The starting design was a 125-residue nanobody that sat with its CDR2 loop against the helices and adjoining loops of its target, an excisionase family DNA binding protein from Nocardiopsaceae.

Target sequence: MSPQAASVSDPNELLKVSEVCRELRISRSTWDRMVRLNEAPRMKRMGGKRGEIRVRRRWLDEWLENNAG

Starting nanobody sequence: EVQLVESGGGLVQPGGSLRLSCAASGFTFIEYYMSWVRQAPGKGLEWVATILVVLGITYYVDSVKGRFTISRDNAKKSLYLQMNSLRAEDTAVYYCARGDRRYPDDTGKFYFDHRGQGTLVTVSS

The two are predicted to dock like this:
Amino acid sequence: MSPQAASVSDPNELLKVSEVCRELRISRSTWDRMVRLNEAPRMKRMGGKRGEIRVRRRWLDEWLENNAG
Amino acid sequence: EVQLVESGGGLVQPGGSLRLSCAASGFTFIEYYMSWVRQAPGKGLEWVATILVVLGITYYVDSVKGRFTISRDNAKKSLYLQMNSLRAEDTAVYYCARGDRRYPDDTGKFYFDHRGQGTLVTVSS
């Protein structure tokens, strides 16, 4: 039985795009449109221009707080 | 040619309501976040509200939260502002503004590259 995932409040945790999409309940294609239109949370590409995208927990939380209206 | 045409302004008593509309043409509406901005007599421009494209997320200046609702109809290429519980300080020319896509990830502030001619809202006290 998988342990139930709990929200971790480590503001420096690095999330993959797939994890952000799961938390936001969106598809990767929706994420890509958000990025293209500058509507996505702050993100950082690790290891240069071709590295993987990461989102800090703090940046996602701030993005959600601003979007809560 | 980008065109933004506001309508729905007028004279209203405090506590009243108005609905502003903006008809957009000359660009792909669903590729731009849209905003309302206003200019009170003798003042600079003040950002009022923004609605994003993909998730339709909305943002408001604190002074209008709970009273104003921004919305868009992508099929009609239209932007709206429902204004309730109007106050004298809401008196201004209201402009429909197209988001400037050249400023990604900048500061969290909204920028625009086009606006209409505006529609006057007067709240008499």
């Amino acid at each position: 039985m998988s342990p139930q995932a709990a929200s971790v409040s480590d503001p420096n945790e690095l999330l993959k795009v797939s994890e952000v999409c799961r938390e936001l309940r969106i598809s990767r294609s929706t994420w890509d449109r958000m990025v293209r239109l500058n509507e996505a949370p702050r993100m950082k590409r690790m290891g240069g221009k071709r590295g993987e995208i990461r989102v800090r927990r703090r940046w996602l939380d701030e993005w959600l707080e601003n979007n809560a209206g | 040619e980008v065109q933004l045409v506001e309508s729905g302004g007028g004279l209203v008593q405090p506590g009243g309501s108005l609905r502003l509309s903006c008809a957009a043409s000359g660009f792909t509406f669903i590729e731009y976040y849209m905003s309302w901005v206003r200019q009170a007599p003798g003042k600079g421009l003040e950002w009022v509200a923004t609605i994003l494209v993909v998730l339709g997320i909305t943002y408001y200046v604190d002074s209008v939260k709970g009273r104003f609702t921004i919305s868009r109809d992508n099929a009609k290429k239209s932007l709206y502002l429902q204004m309730n519980s109007l106050r004298a300080e809401d008196t201004a020319v209201y402009y429909c503004a197209r988001g400037d896509r050249r400023y990604p990830d900048d500061t969290g502030k909204f920028y625009f590259d086009h606006r209409g001619q505006g529609t006057l809202v007067t709240v008499s006290s």

All structures and effects described here came from computational prediction, not measurement, and real binding may differ. Residues are numbered sequentially along each chain, not by an antibody scheme.

In the binder's CDR2, Leu52 rested on target Glu39, Val53 on Leu37, Val54 on Arg33 and Met34, and Leu55 on Met34. The backbones of Val53 and Val54 also hydrogen-bonded to Glu39. Further along, binder Ile57 lay against target Trp63 and Asn67, while Tyr59 touched Asn66 and hydrogen-bonded to Asn67. CDR3 met target Asn38 through Pro104 and the backbone of Arg101.

In round 1, Ile57Asp was predicted to be damaging relative to the starting design. The isoleucine had covered target Trp63 and Asn67, whereas the variant could not be placed with confidence. A charged carboxylate was probably a poor partner for the indole ring.

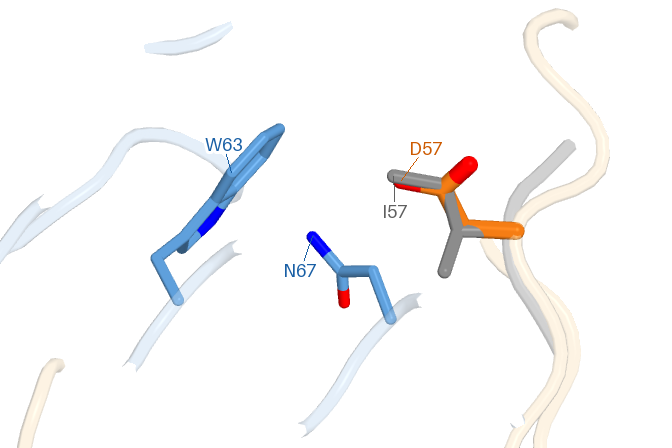
Ile57Asp laid onto the earlier pose near target Trp63 and Asn67, with the old side chain in gray, the new in orange and target residues in blue. In every panel, a dashed line is a polar contact in that particular model; only those that persist from model to model count as bonds in the text.

Round 2 combined Leu55Phe + Pro104Leu, and predicted binding was weaker. The original residues had touched target Met34 and Asn38, respectively. No reliable pose emerged, and the effect of a bulkier ring in CDR2 could not be separated from that of losing a rigid proline in CDR3.

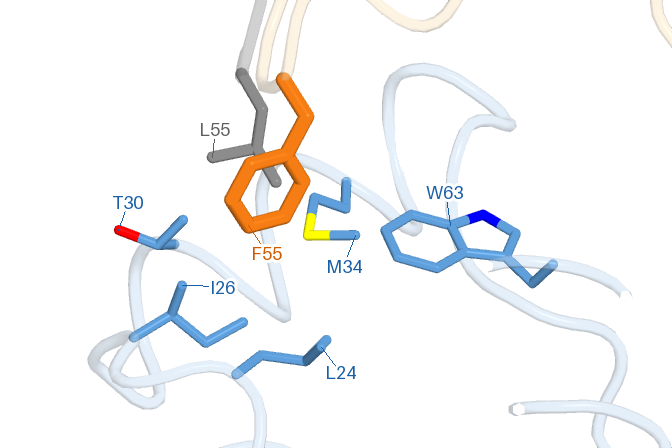
Leu55Phe among target Leu24, Ile26, Thr30, Met34 and Trp63.

For Leu52Val in round 3, the predicted effect was negative. Leucine had leaned on target Glu39, and the shorter, beta-branched valine may have fitted that space less well, although the variant's placement was too uncertain to tell.

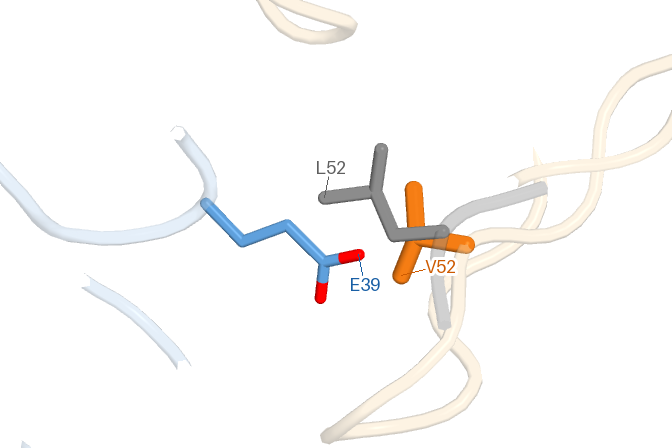
Leu52Val beside target Glu39.

Leu55Ser, in round 4, gave weaker predicted binding. Leucine had supplied a nonpolar partner for target Met34, which a small, polar serine would be unlikely to replace. The variant had no dependable pose against which to check this.

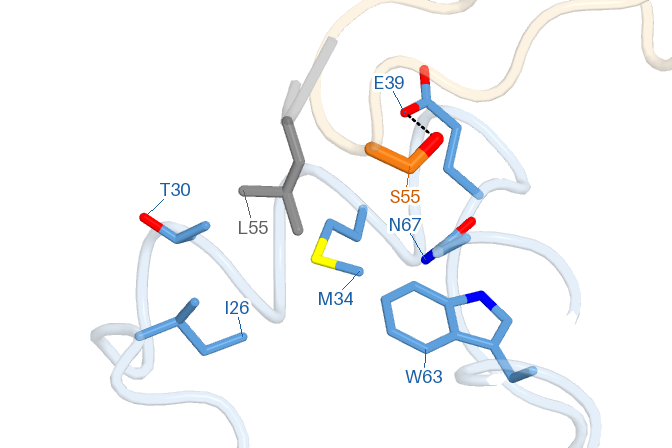
Leu55Ser with surrounding target residues, including Ile26, Thr30 and Met34.

Round 5 tested Glu31Trp + Val53Phe, a pair predicted to be damaging. Glu31 in CDR1 had only grazed target Leu37, while Val53 had rested on it and bonded to Glu39. Two large aromatics may have crowded this area, but the resulting arrangement was unclear and neither edit was tested alone.

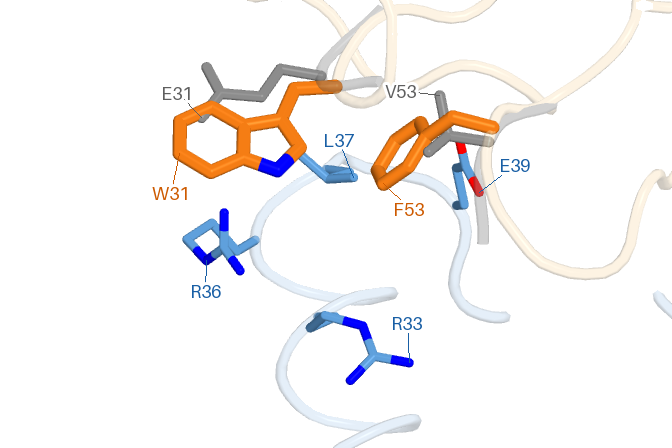
Glu31Trp + Val53Phe laid onto the earlier pose, near target Arg33, Arg36, Leu37 and Glu39.

In round 6, Ile57Thr was predicted to be tolerated, with no clear change. Threonine gave up the contact with target Trp63 but stayed against Asn67 and hydrogen-bonded to it, while binder Leu55 picked up Trp63. This compensation may explain why threonine fared better than aspartate. The starting design remained the running best.

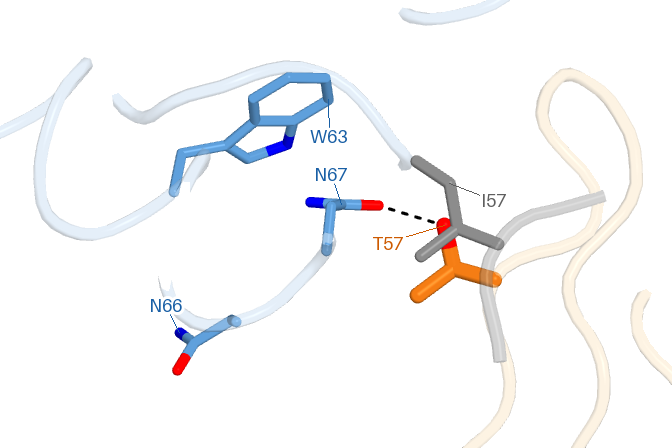
Ile57Thr beside target Trp63, Asn66 and Asn67.

Round 7 introduced Ile30Asp in CDR1, and the predicted effect was positive. Isoleucine had scarcely reached target Leu37, whereas the aspartate formed a backbone hydrogen bond to Arg33. Replacing a little-used hydrophobic group with a negative charge near an arginine plausibly suited this edge of the site. The edit was carried forward.

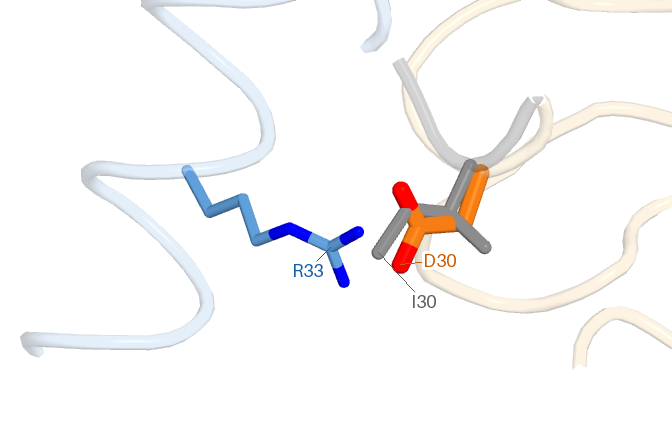
Ile30Asp next to target Arg33.

With Asp105Val + Asp106Trp in round 8, predicted binding was much stronger. In CDR3, Asp105 had only brushed target Asn38, and Asp106 had lacked a steady partner. Val105 now made a backbone-to-backbone hydrogen bond with Asn38 and lay against Glu39, while Trp106 settled on target Pro41 and Arg42.

The pose also shifted: binder Ile57 left Asn67, and Tyr59 exchanged its hydrogen bond to Asn67 for one to the Trp63 backbone. An aromatic ring against proline and arginine, and less negative charge near Glu39, could both have helped, though their shares were unresolved. The pair joined the running best.

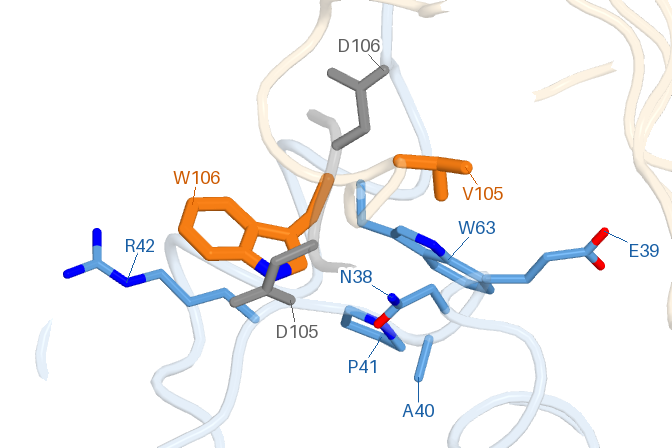
Asp105Val + Asp106Trp, with the old binder laid onto the new pose, near target Asn38 through Arg42 and Trp63.

Val53Ala + Arg101Lys, in round 9, was predicted to be advantageous. Both before and after, binder position 53 bonded through its backbone to target Glu39, and position 101 did likewise to Asn38. These unchanged contacts did not explain the gain or assign it to either edit. Both were kept in the running best.

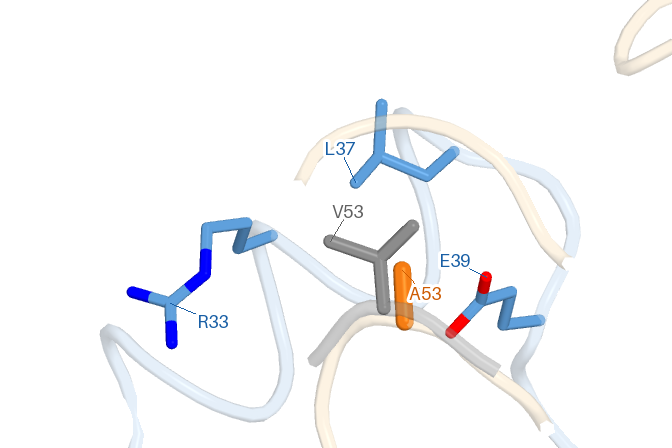
Val53Ala near target Arg33, Leu37 and Glu39.

Round 10 paired Leu52Gly + Lys101Thr, with a negative predicted effect. Glycine kept only a trace of the leucine's contact with target Glu39. Thr101 preserved the backbone bond to Asn38, and binder Glu31 gained a salt bridge to Arg33. Lost packing at position 52 was a plausible cause, but the threonine may have contributed.

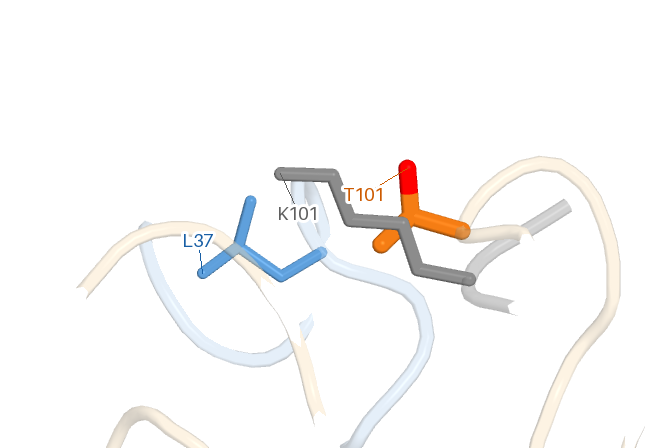
Lys101Thr beside target Leu37.

In round 11, Tyr33Arg + Trp106Ile was predicted to be severely damaging. Tyr33 in CDR1 had hardly met target Glu39, whereas arginine formed a salt bridge with it and hydrogen-bonded to the backbones of Leu37 and Asn38. Binder Thr107 also gained a bond to Asn66. However, Ile106 lost the tryptophan's hold on Pro41 and Arg42, and binder Leu55 and Pro104 parted from Ile26 and Asn38. The added polar contacts apparently could not offset the lost packing.

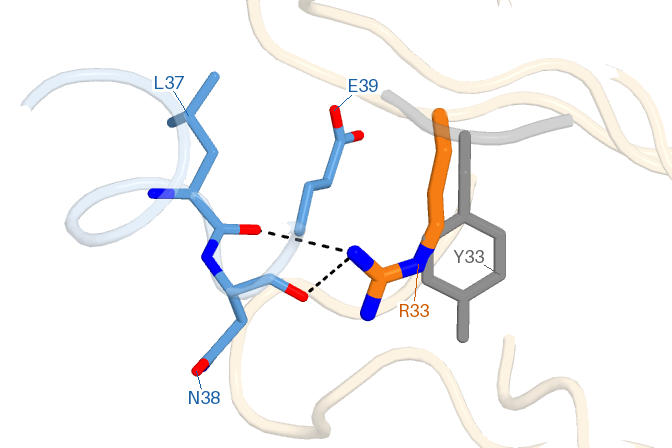
Binder edit Tyr33Arg facing target Leu37, Asn38 and Glu39.

Round 12 brought Leu52Met + Ile57Val and weaker predicted binding. Methionine retained the contact with target Glu39 and additionally reached Trp63, which valine still touched as isoleucine had. The contacts offered no clear reason for the decline.

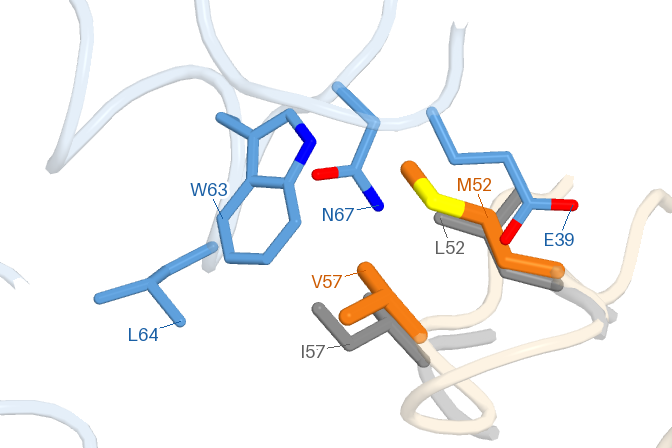
Leu52Met + Ile57Val near target Glu39, Trp63, Leu64 and Asn67.

The predicted effect of Lys101Tyr in round 13 was negative. Tyrosine kept the backbone bond to target Asn38, spread across Leu37, Asn38 and Glu39, and hydrogen-bonded to Glu39. Its binder neighbor Arg102, however, lost a backbone bond to Asn38, suggesting that accommodating the ring disturbed the fit of CDR3.

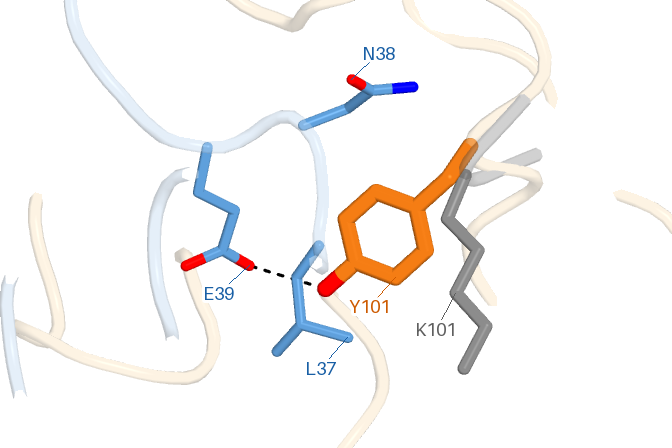
Lys101Tyr with target Leu37, Asn38 and Glu39.

Leu52Trp + Pro104Glu, in round 14, made predicted binding much weaker. Trp52 added target Trp63 to the existing Glu39 contact, while Glu104 only skimmed Asn38, where proline had rested. Binder Arg102 and Val105 lost their backbone bonds to Asn38, with Val105 bonding to Asn66 instead, and Leu55 left Ile26. Either the added bulk or the loss of proline's rigidity could have displaced the loops.

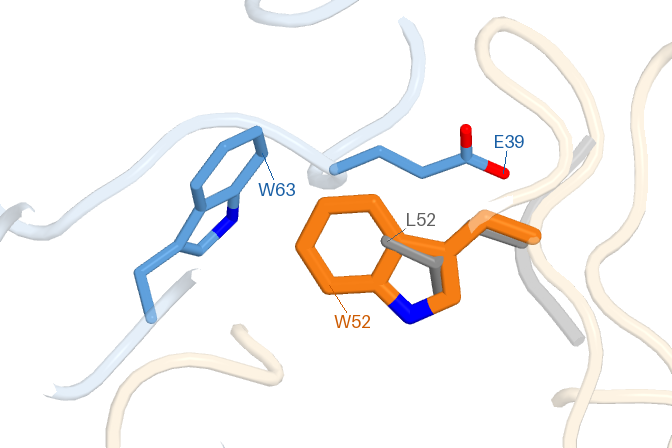
Leu52Trp beside target Glu39 and Trp63.

Round 15 tested Glu31Asp + Trp106Tyr, and predicted binding was essentially unchanged. Asp31 stayed against target Leu37 and added a salt bridge to Arg33, while tyrosine took over the tryptophan's place on Pro41 and Arg42. A smaller aromatic seemed adequate in this pairing, which was not carried forward.

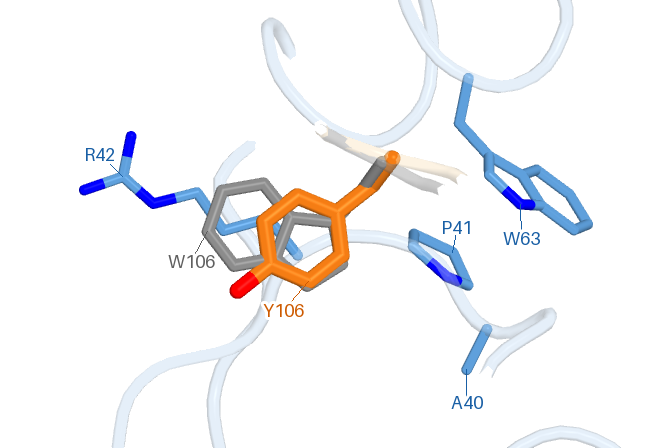
Trp106Tyr near target Ala40, Pro41, Arg42 and Trp63.

In round 16, Glu31Asp + Trp106Phe was predicted to be tolerated, about level with the running best, which stayed in place. Asp31 again bridged to target Arg33, and phenylalanine kept the Pro41 and Arg42 contacts. The ring thus appeared to matter more than a polar group on it, although Asp31 could have masked a small cost.

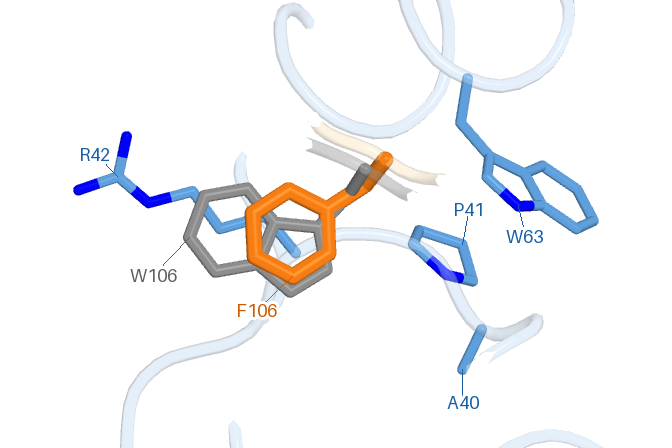
Trp106Phe near target Ala40, Pro41, Arg42 and Trp63.

For Phe110Ile in round 17, predicted binding was weaker. Both side chains at this CDR3 position touched target Ala68, so the contacts left the result unexplained. A flat ring may simply have fitted the end of the target chain better.

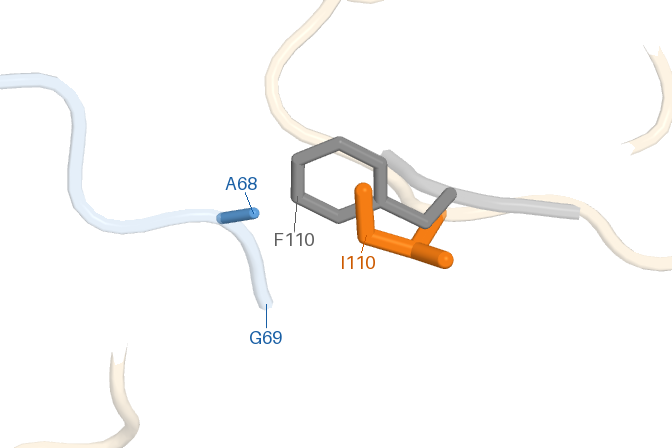
Phe110Ile beside target Ala68 and Gly69.

Round 18 combined Leu52Ile + Ala53Ile, and the predicted effect was strongly negative. Both positions kept their interactions with target Glu39, and Ile53 added packing there. Elsewhere, binder Leu55 moved from Ile26 to Trp63, and Tyr59 regained its bond to Asn67. Adjacent beta-branched residues may have changed how CDR2 was seated.

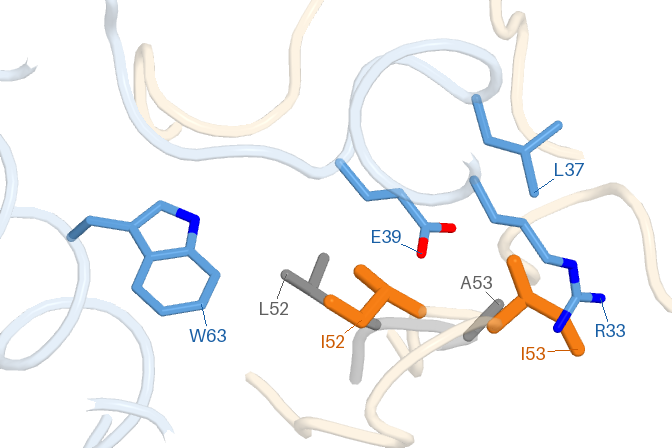
Leu52Ile + Ala53Ile among target Arg33, Leu37, Glu39 and Trp63.

The best design overall was that of round 9, carrying Ile30Asp + Val53Ala + Arg101Lys + Asp105Val + Asp106Trp. Its predicted binding was much stronger than that of the starting design, and its interface was modelled with confidence.

Final nanobody sequence: EVQLVESGGGLVQPGGSLRLSCAASGFTFDEYYMSWVRQAPGKGLEWVATILAVLGITYYVDSVKGRFTISRDNAKKSLYLQMNSLRAEDTAVYYCARGDKRYPVWTGKFYFDHRGQGTLVTVSS

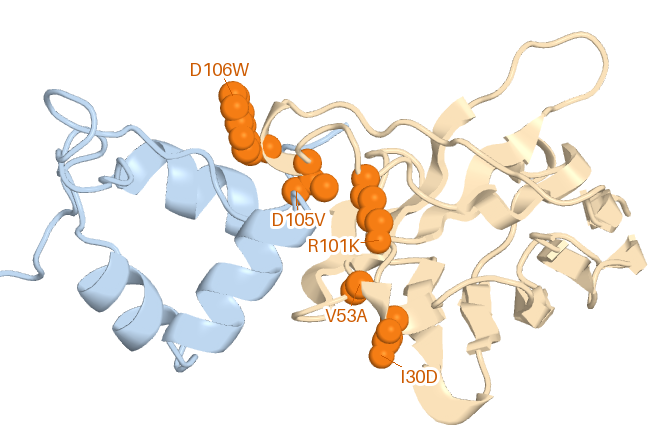
The whole final complex, with the target in pale blue, the binder in pale orange and side chains that differ from the start as orange spheres.

Taken together, the predictions favored a binder that held target Asn38 and Glu39 through backbone hydrogen bonds, with nonpolar packing on either side. Binder positions 53 and 54 bonded to Glu39, and positions 101, 102 and 105 to Asn38. In CDR2, the preferred set was leucine at 52, a small alanine at 53, valine at 54 against target Arg33 and Met34, and leucine at 55 against Ile26 and Met34. Binder Ile57 and Tyr59 covered Trp63 and Asn66, with threonine tolerated at 57 in the starting design.

In CDR3, the predictions favored lysine at 101, proline at 104, valine at 105, an aromatic ring at 106 over target Pro41 and Arg42, and phenylalanine at 110 against Ala68, beside a backbone pairing of binder Gly108 with target Gly69. In CDR1, either acidic residue served at 31, and aspartate was preferred to isoleucine at 30, although its bond to Arg33 did not persist in the final interface.

The predictions disfavored aspartate at 57, serine at 55, tyrosine at 101 and isoleucine at 110. Every variant that replaced Leu52 or enlarged residue 53 also fared worse, though most carried a second edit. Extra contacts were no guarantee of stronger predicted binding, particularly when they came at the expense of the backbone bonds to target Asn38 or the packing on Ile26, Pro41 and Arg42.